# Reading a nanobody's interface with a dioxygenase

The target, a 4,5-dioxygenase from Bacterioplanes sanyensis (possibly one domain of it): MIREDFHAHVYFDLEAIDTARQVNQQAIEQLACARISTLREREVGPHTKPMFEVVFATENREHVVQWLEQNRQGLSVLVHPVTDDDYLAHTDGAVWLGQPLALKLETLR

The starting nanobody: EVQLVESGGGLVQAGGSLRLSCVASGIGSSLANMAWYRQPPGNERDWVATINPGLTNYADSVKGRFTVSRDNAKNTLYLQMNSLEPEDTATYYCWDIARGIWGQGTLVTVSS

Predicted starting complex, target first:
Amino acid sequence: MIREDFHAHVYFDLEAIDTARQVNQQAIEQLACARISTLREREVGPHTKPMFEVVFATENREHVVQWLEQNRQGLSVLVHPVTDDDYLAHTDGAVWLGQPLALKLETLR
Amino acid sequence: EVQLVESGGGLVQAGGSLRLSCVASGIGSSLANMAWYRQPPGNERDWVATINPGLTNYADSVKGRFTVSRDNAKNTLYLQMNSLEPEDTATYYCWDIARGIWGQGTLVTVSS
Repeated sequence: MIREDFHAHVYFDLEAIDTARQVNQQAIEQLACARISTLREREVGPHTKPMFEVVFATENREHVVQWLEQNRQGLSVLVHPVTDDDYLAHTDGAVWLGQPLALKLETLR
Repeated sequence: EVQLVESGGGLVQAGGSLRLSCVASGIGSSLANMAWYRQPPGNERDWVATINPGLTNYADSVKGRFTVSRDNAKNTLYLQMNSLEPEDTATYYCWDIARGIWGQGTLVTVSS
């Protein structure tokens, strides 16, 4: 069972969905320490682009973040802790790989 | 309210260097998650760099030539631009990612 200490969101535009599918499949094959979602082809919650989610435990954070840095193929990634303060987790608690996105922060609390 | 003010732009010859500053002010200001963007004349804003605690990403077009640093005591983010090319001509903006706040921009013109 994978503890849900962190989420990473891998964003894509629908025009780049083939790249997103490739990155998603590679994550399923290579990140055994993480739970990898299917592609969400519409905006969900605070997220302003389609994305898929990578869930992992704290002890695997360095490995997962390094993997995403090397394998995201230019897609933007938000990495945030899962805590009681979602607003803080998505703001000062966040790490962005690549180009950051505006978030719908009003949806967080 | 948080405000961002860029400065340090100007006219420079190709091959030259410039250092841009982005000073953050106001209650709640933070340099934790910042970005640099640039807007060439008549074009859309292009991403240049993303700055996180301990981790910085650069657009491929500027890797090896541009470096971000910060001085938390001065609440200032820097963009050091070396080996400038005419295609680097743009208005440069800093962006507070979390708060969605842009600075007013500083113009960089690179001549041949």

The site centers on the target's V95–W96–L97 strand and the G98–L103 loop after it, flanked by helix residues including E69, T91, D92 and L105. Numbering is sequential along each chain, not an antibody scheme, and residues belong to the nanobody unless marked as the target's. All structures and binding outcomes here are computed predictions, with no assay behind them.

## Along the target's strand and its flanks

Q: Is binding predicted to be tighter or looser after A35M and T50V?

A: Far looser, with no reliable pose. A35 in CDR1 grazes target P100, while T50 in CDR2 packs against that proline and hydrogen-bonds to the backbone of target G98. Valine lacks the hydroxyl for that bond, and methionine may crowd the proline.

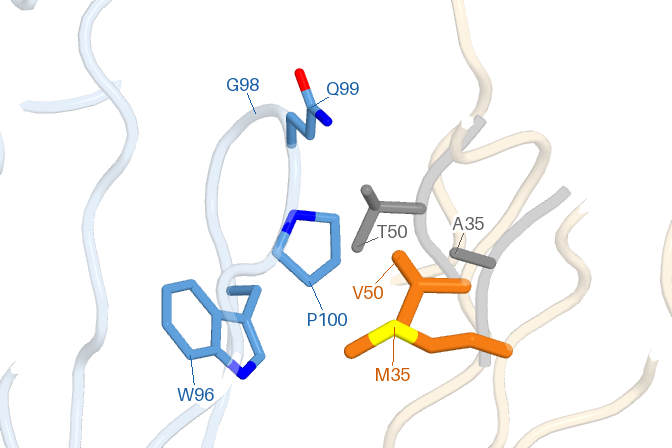
T50V and A35M near target G98 and P100, with old side chains gray, new ones orange and target residues blue. In every panel, a dashed line is a polar contact in that particular model; only those that persist from model to model count as bonds in the text.

Q: Assume A98S and G100E are introduced in CDR3. Is binding predicted to drop?

A: No, it is predicted to rise. S98 keeps alanine's packing against target T91 and adds hydrogen bonds to that residue's backbone and to target D92. E100 brushes target A102, L103 and L105, where glycine had no lasting contact. Either could help, and both carry forward.

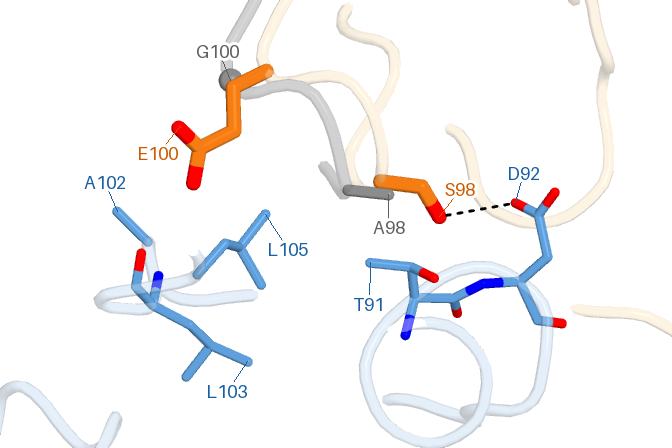
A98S and G100E with target T91, D92, A102, L103 and L105.

Q: Good or bad for predicted binding: N52M and S98T?

A: Very bad, leaving no trustworthy pose. N52 in CDR2 lies against target V95 and W96 and hydrogen-bonds to the latter's backbone, a job methionine suits poorly. Threonine keeps the hydroxyl S98 uses at target T91 and D92, but its extra methyl may not fit.

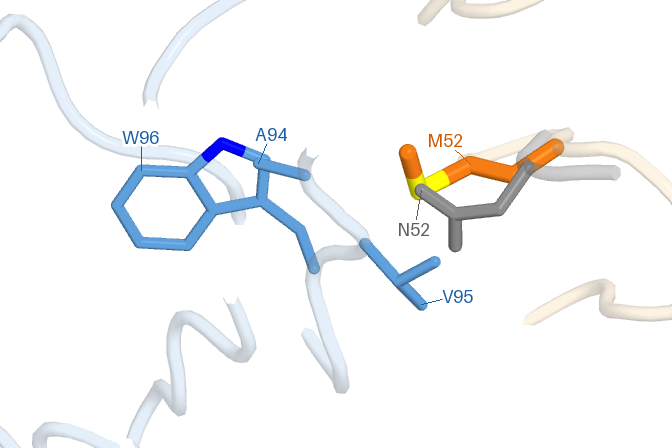
N52M beside target A94, V95 and W96.

Q: Tighter or looser in the prediction after N33Q, G54L and I97V?

A: Tighter. In CDR1, N33 bonds to the backbone of target T91 and A94, whereas the longer Q33 bonds to that of target A94 and W96 and packs against target V95 and W96. L54 adds a hydrophobic contact with target V95 that glycine lacked. V97 keeps target P100 but loses target W96, and framework Y37 gains a bond to the proline's backbone. Fuller coverage of the strand may explain the gain, and all three changes stay.

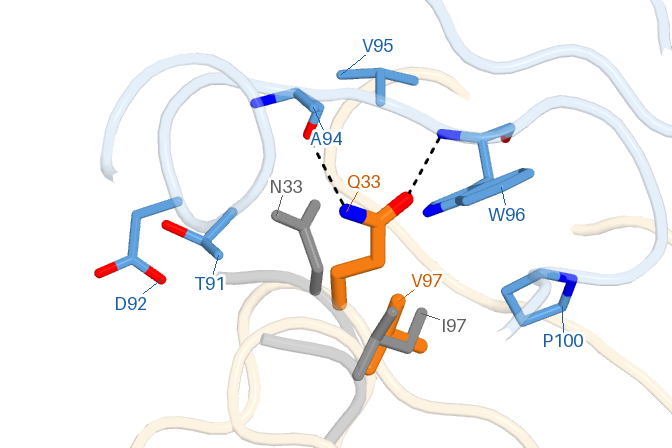
N33Q and I97V with target T91, A94, V95, W96 and P100.

Q: Suppose S29A and S98A come next. Is binding predicted to fall?

A: No, it is predicted to rise, and this becomes the best design so far. Position 29 in CDR1 makes no sustained contact either way. A98 gives up serine's hydrogen bonds and simply packs against target T91 and D92, while V97 regains target W96. Those bonds appear dispensable, though the contacts do not clearly explain the improvement.

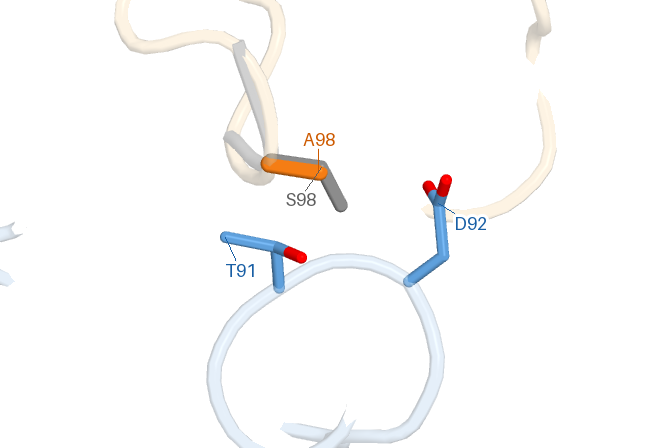
S98A beside target T91 and D92.

## CDR2 and the strand

Q: Are N52L, L54D and L55V good or bad for predicted binding?

A: Very bad, and no dependable pose emerges. L52 cannot make asparagine's bond to the backbone of target W96. D54 puts a charge where leucine covered hydrophobic target V95, and V55 shortens a side chain that rests on target E69 and L97.

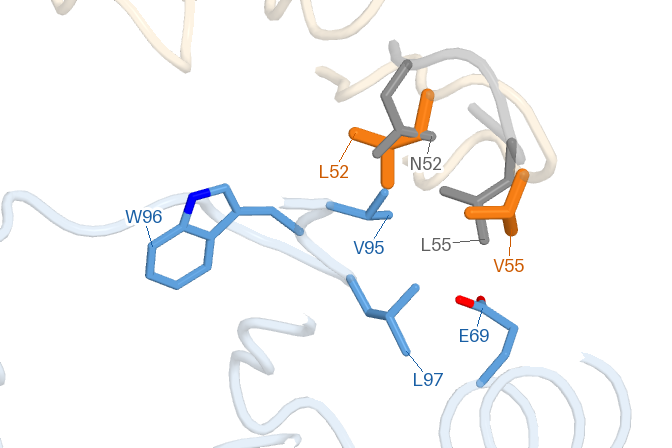
N52L and L55V with target E69, V95, W96 and L97.

Q: Does predicted binding tighten or loosen with L54I, L55Y and N57Y?

A: Neither, really, so the best design so far stands. I54 lets go of target V95, and Y55 keeps target L97 but loses target E69. Y57 retains asparagine's hydrogen bond to target E69 and adds packing there and on target L97, but drops the bond to target G98's backbone. Gains and losses may cancel.

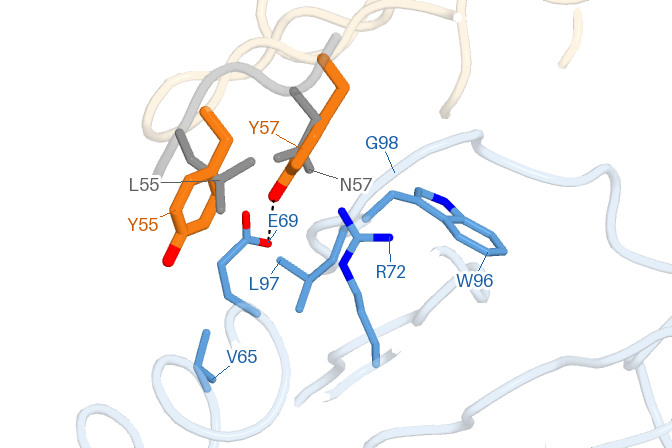
N57Y and L55Y near target E69, L97 and G98.

## CDR3 between target D92 and L105

Q: Assume A98Y, R99H and E100V are made. Is binding predicted to drop?

A: Yes, steeply. Y98 still packs against target T91 and D92, but H99 loses arginine's salt bridge to target D92. In the best design so far, E100 lies against target A102 and L105 and bonds to the backbone of target L103; V100 does none of this. Both shorter side chains probably lack the reach.

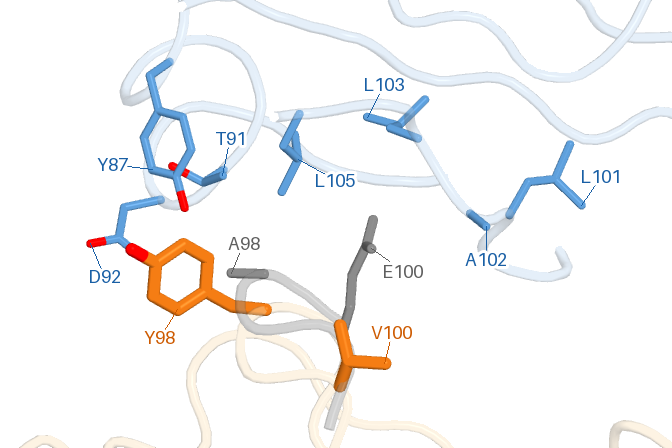
A98Y and E100V with target T91, D92, A102, L103 and L105.

Q: Good or bad for modelled binding: R99Y and E100M?

A: Very bad. Y99 packs against target T91 and D92 but trades the salt bridge for a neutral hydrogen bond. M100 keeps glutamate's packing without its bond to target L103. Filling the space, it seems, does not replace these polar interactions.

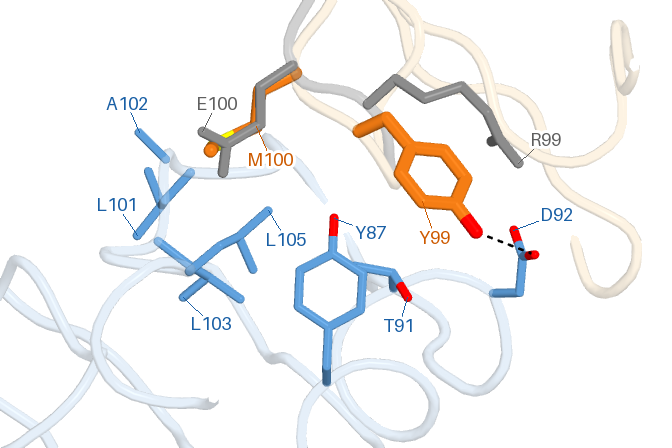
E100M and R99Y with target T91, D92, A102, L103 and L105.

Q: Tighter or looser, as computed, after Q33M, P53Y and E100Y?

A: Far looser, without a credible pose. M33 lacks the amide that bonds to the backbone of target A94 and W96. Y53 replaces a rigid CDR2 proline that skims target V95, and Y100 puts a ring where glutamate reached target L103. Any of them could be responsible.

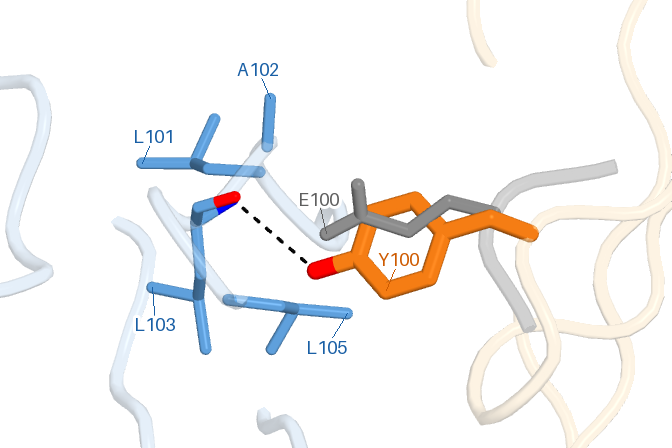
E100Y beside target A102, L103 and L105.

## Around target G98, P100 and V95

Q: If N57T and A98T are introduced, is binding predicted to drop?

A: Yes, it is predicted to drop. T57 keeps the bond to target G98's backbone but loses the one to target E69. T98 only grazes target T91 and D92, and the R99 salt bridge disappears, perhaps because the branched neighbor shifts CDR3.

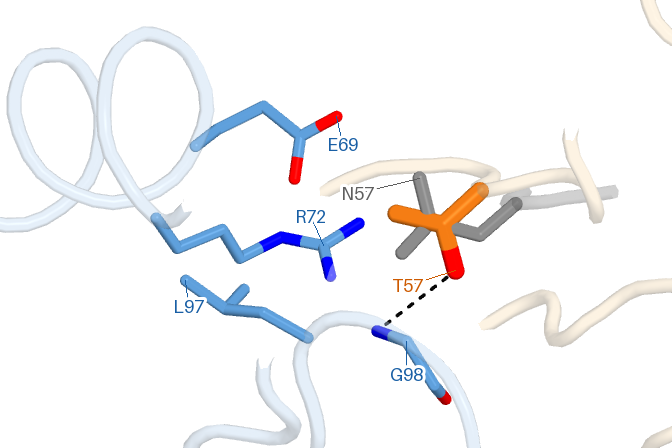
N57T near target E69, R72, L97 and G98.

Q: Do T50N and L54Y help or hurt predicted binding?

A: They hurt badly, and the pose becomes uncertain. Asparagine is polar but may not reproduce threonine's fit at target G98 and P100, while tyrosine is bulkier than the leucine on target V95. No reliable contacts remain to test either idea.

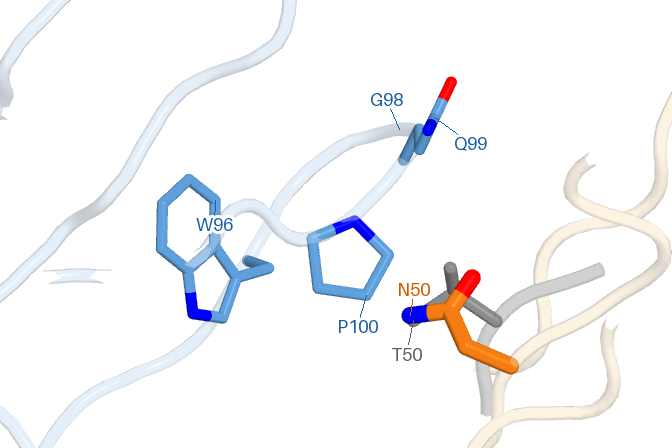
T50N near target W96, G98, Q99 and P100.

Q: Is the expected binding tighter or looser with A35G and L54I?

A: Much looser. G35 loses the methyl that rests on target P100 in the best design so far, while I54 keeps target V95 and adds target V65. L54I also appeared in a level variant, so suspicion leans toward the glycine, though neither change is tested alone.

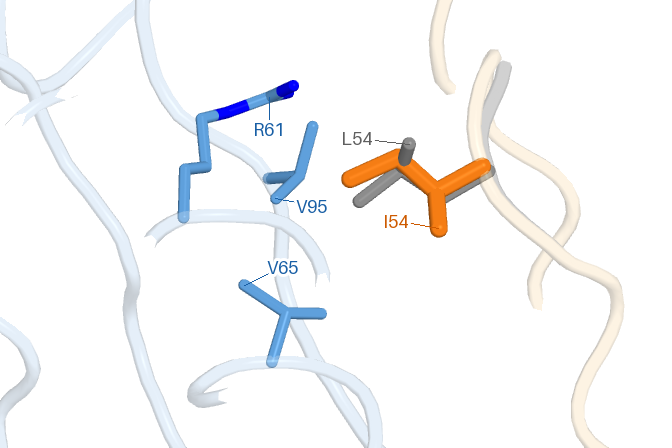
L54I with target R61, V65 and V95.

## Both flanks, from target E69 to D92

Q: Assume L55M and R99W go in. Is binding predicted to weaken?

A: Yes, sharply. M55 keeps leucine's contacts with target E69 and L97. W99 loses the salt bridge and finds no stable partner, and A98 comes away from target T91 and D92. The missing positive charge is the likelier cause.

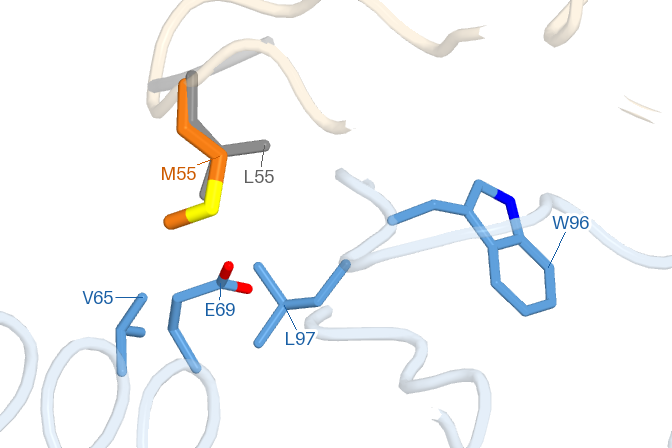
L55M near target V65, E69 and L97.

Q: Good or bad in the prediction: Q33N and A98T?

A: Very bad. One carbon shorter, N33 loses glutamine's backbone bonds and only brushes target A94 and V95. T98 still packs as alanine did, but A35 and Y37 lose target P100. Reach at position 33 probably matters.

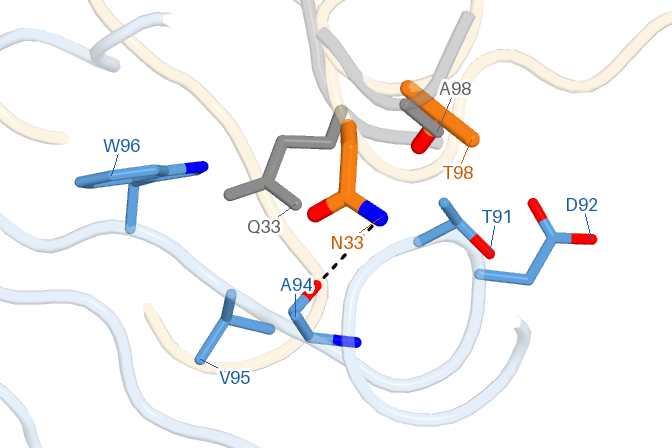
Q33N and A98T with target T91, D92, A94, V95 and W96.

Q: Tighter or looser predicted binding after A32K, V97I and E100Q?

A: About the same, so these changes are not kept. Position 32 in CDR1 stays clear of the target, and I97 covers target W96 and P100 as valine does, though Q33 shifts from target W96 toward T91. Q100 preserves glutamate's packing and its bond to target L103, suggesting that hydrogen bonding matters more here than charge.

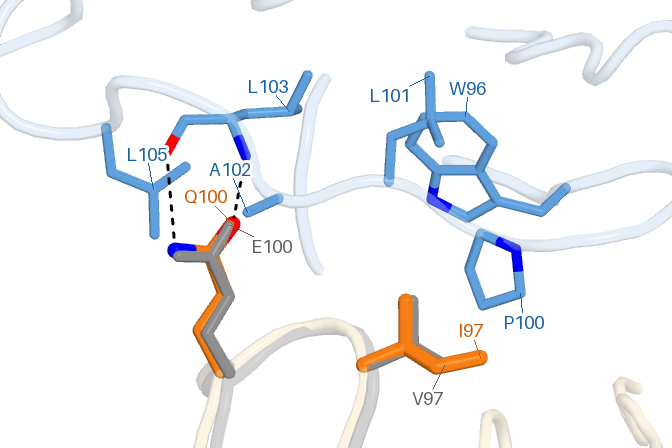
E100Q and V97I with target W96, P100, A102, L103 and L105.

Q: With T50L, L54V and N57H, is binding predicted to drop?

A: Yes, it is predicted to fall. V54 keeps target V95, and H57 retains asparagine's bonds while adding one to target R72. L50 packs against target W96 and P100 but cannot bond to target G98, and L55 loses target E69. Those losses may outweigh the new contacts.

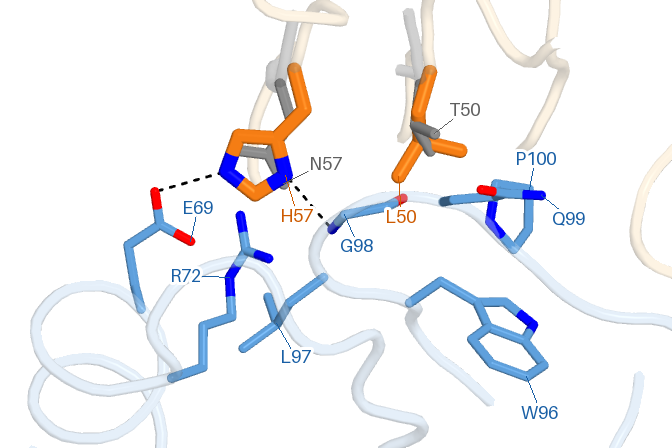
N57H and T50L with target E69, R72, W96, G98 and P100.

Q: Good or bad for computed binding: Q33N, L55G and N57T?

A: Very bad. N33 again only skims target A94 and V95, G55 gives up target E69 and L97, and T57 loses its bonds to target E69 and G98. The shorter side chains probably loosen the hold along the whole strand.

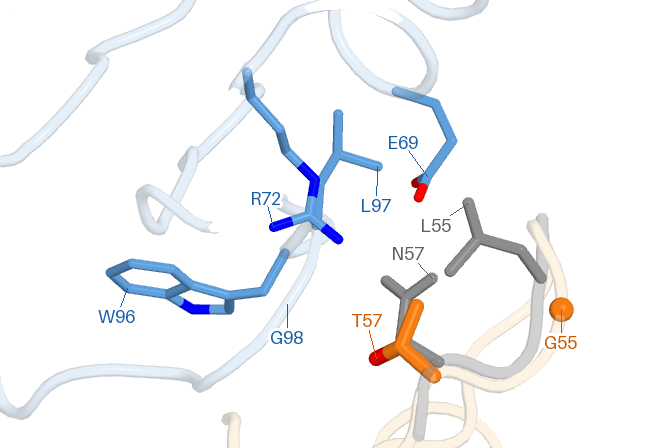
N57T and L55G near target E69, R72, L97 and G98.

## What this target wants from a binder

The best design overall carries S29A, N33Q, G54L, I97V and G100E, with position 98 back at alanine. It has a confidently modelled interface and is predicted to bind far better than the start.

Its sequence: EVQLVESGGGLVQAGGSLRLSCVASGIGASLAQMAWYRQPPGNERDWVATINPLLTNYADSVKGRFTVSRDNAKNTLYLQMNSLEPEDTATYYCWDVAREIWGQGTLVTVSS

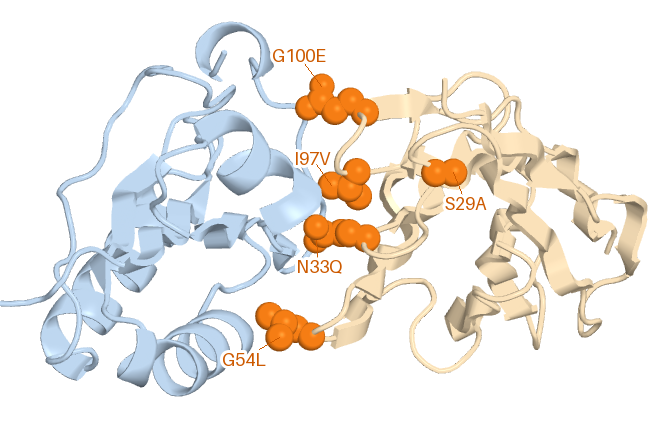
The final complex, with the target pale blue, the nanobody pale orange and side chains that differ from the start as orange spheres.

The predictions favor polar side chains that reach the target's exposed backbone: Q33 for target A94 and W96, N52 for target W96, T50 and N57 for target G98, and glutamate or glutamine at 100 for target L103. They also favor R99 paired with target D92, beside a small residue at 98.

Packing completes the interface. L54 covers target V95, L55 covers target L97, A35 and valine or isoleucine at 97 meet target P100, and framework Y37 and W47 lie against target Q99.

The predictions argue against replacing R99 with an aromatic residue, putting hydrophobic side chains at 33, 50, 52 or 100, shortening Q33, resizing A35, or using threonine at 57 or 98. Every variant combines several changes, so these preferences remain inferences.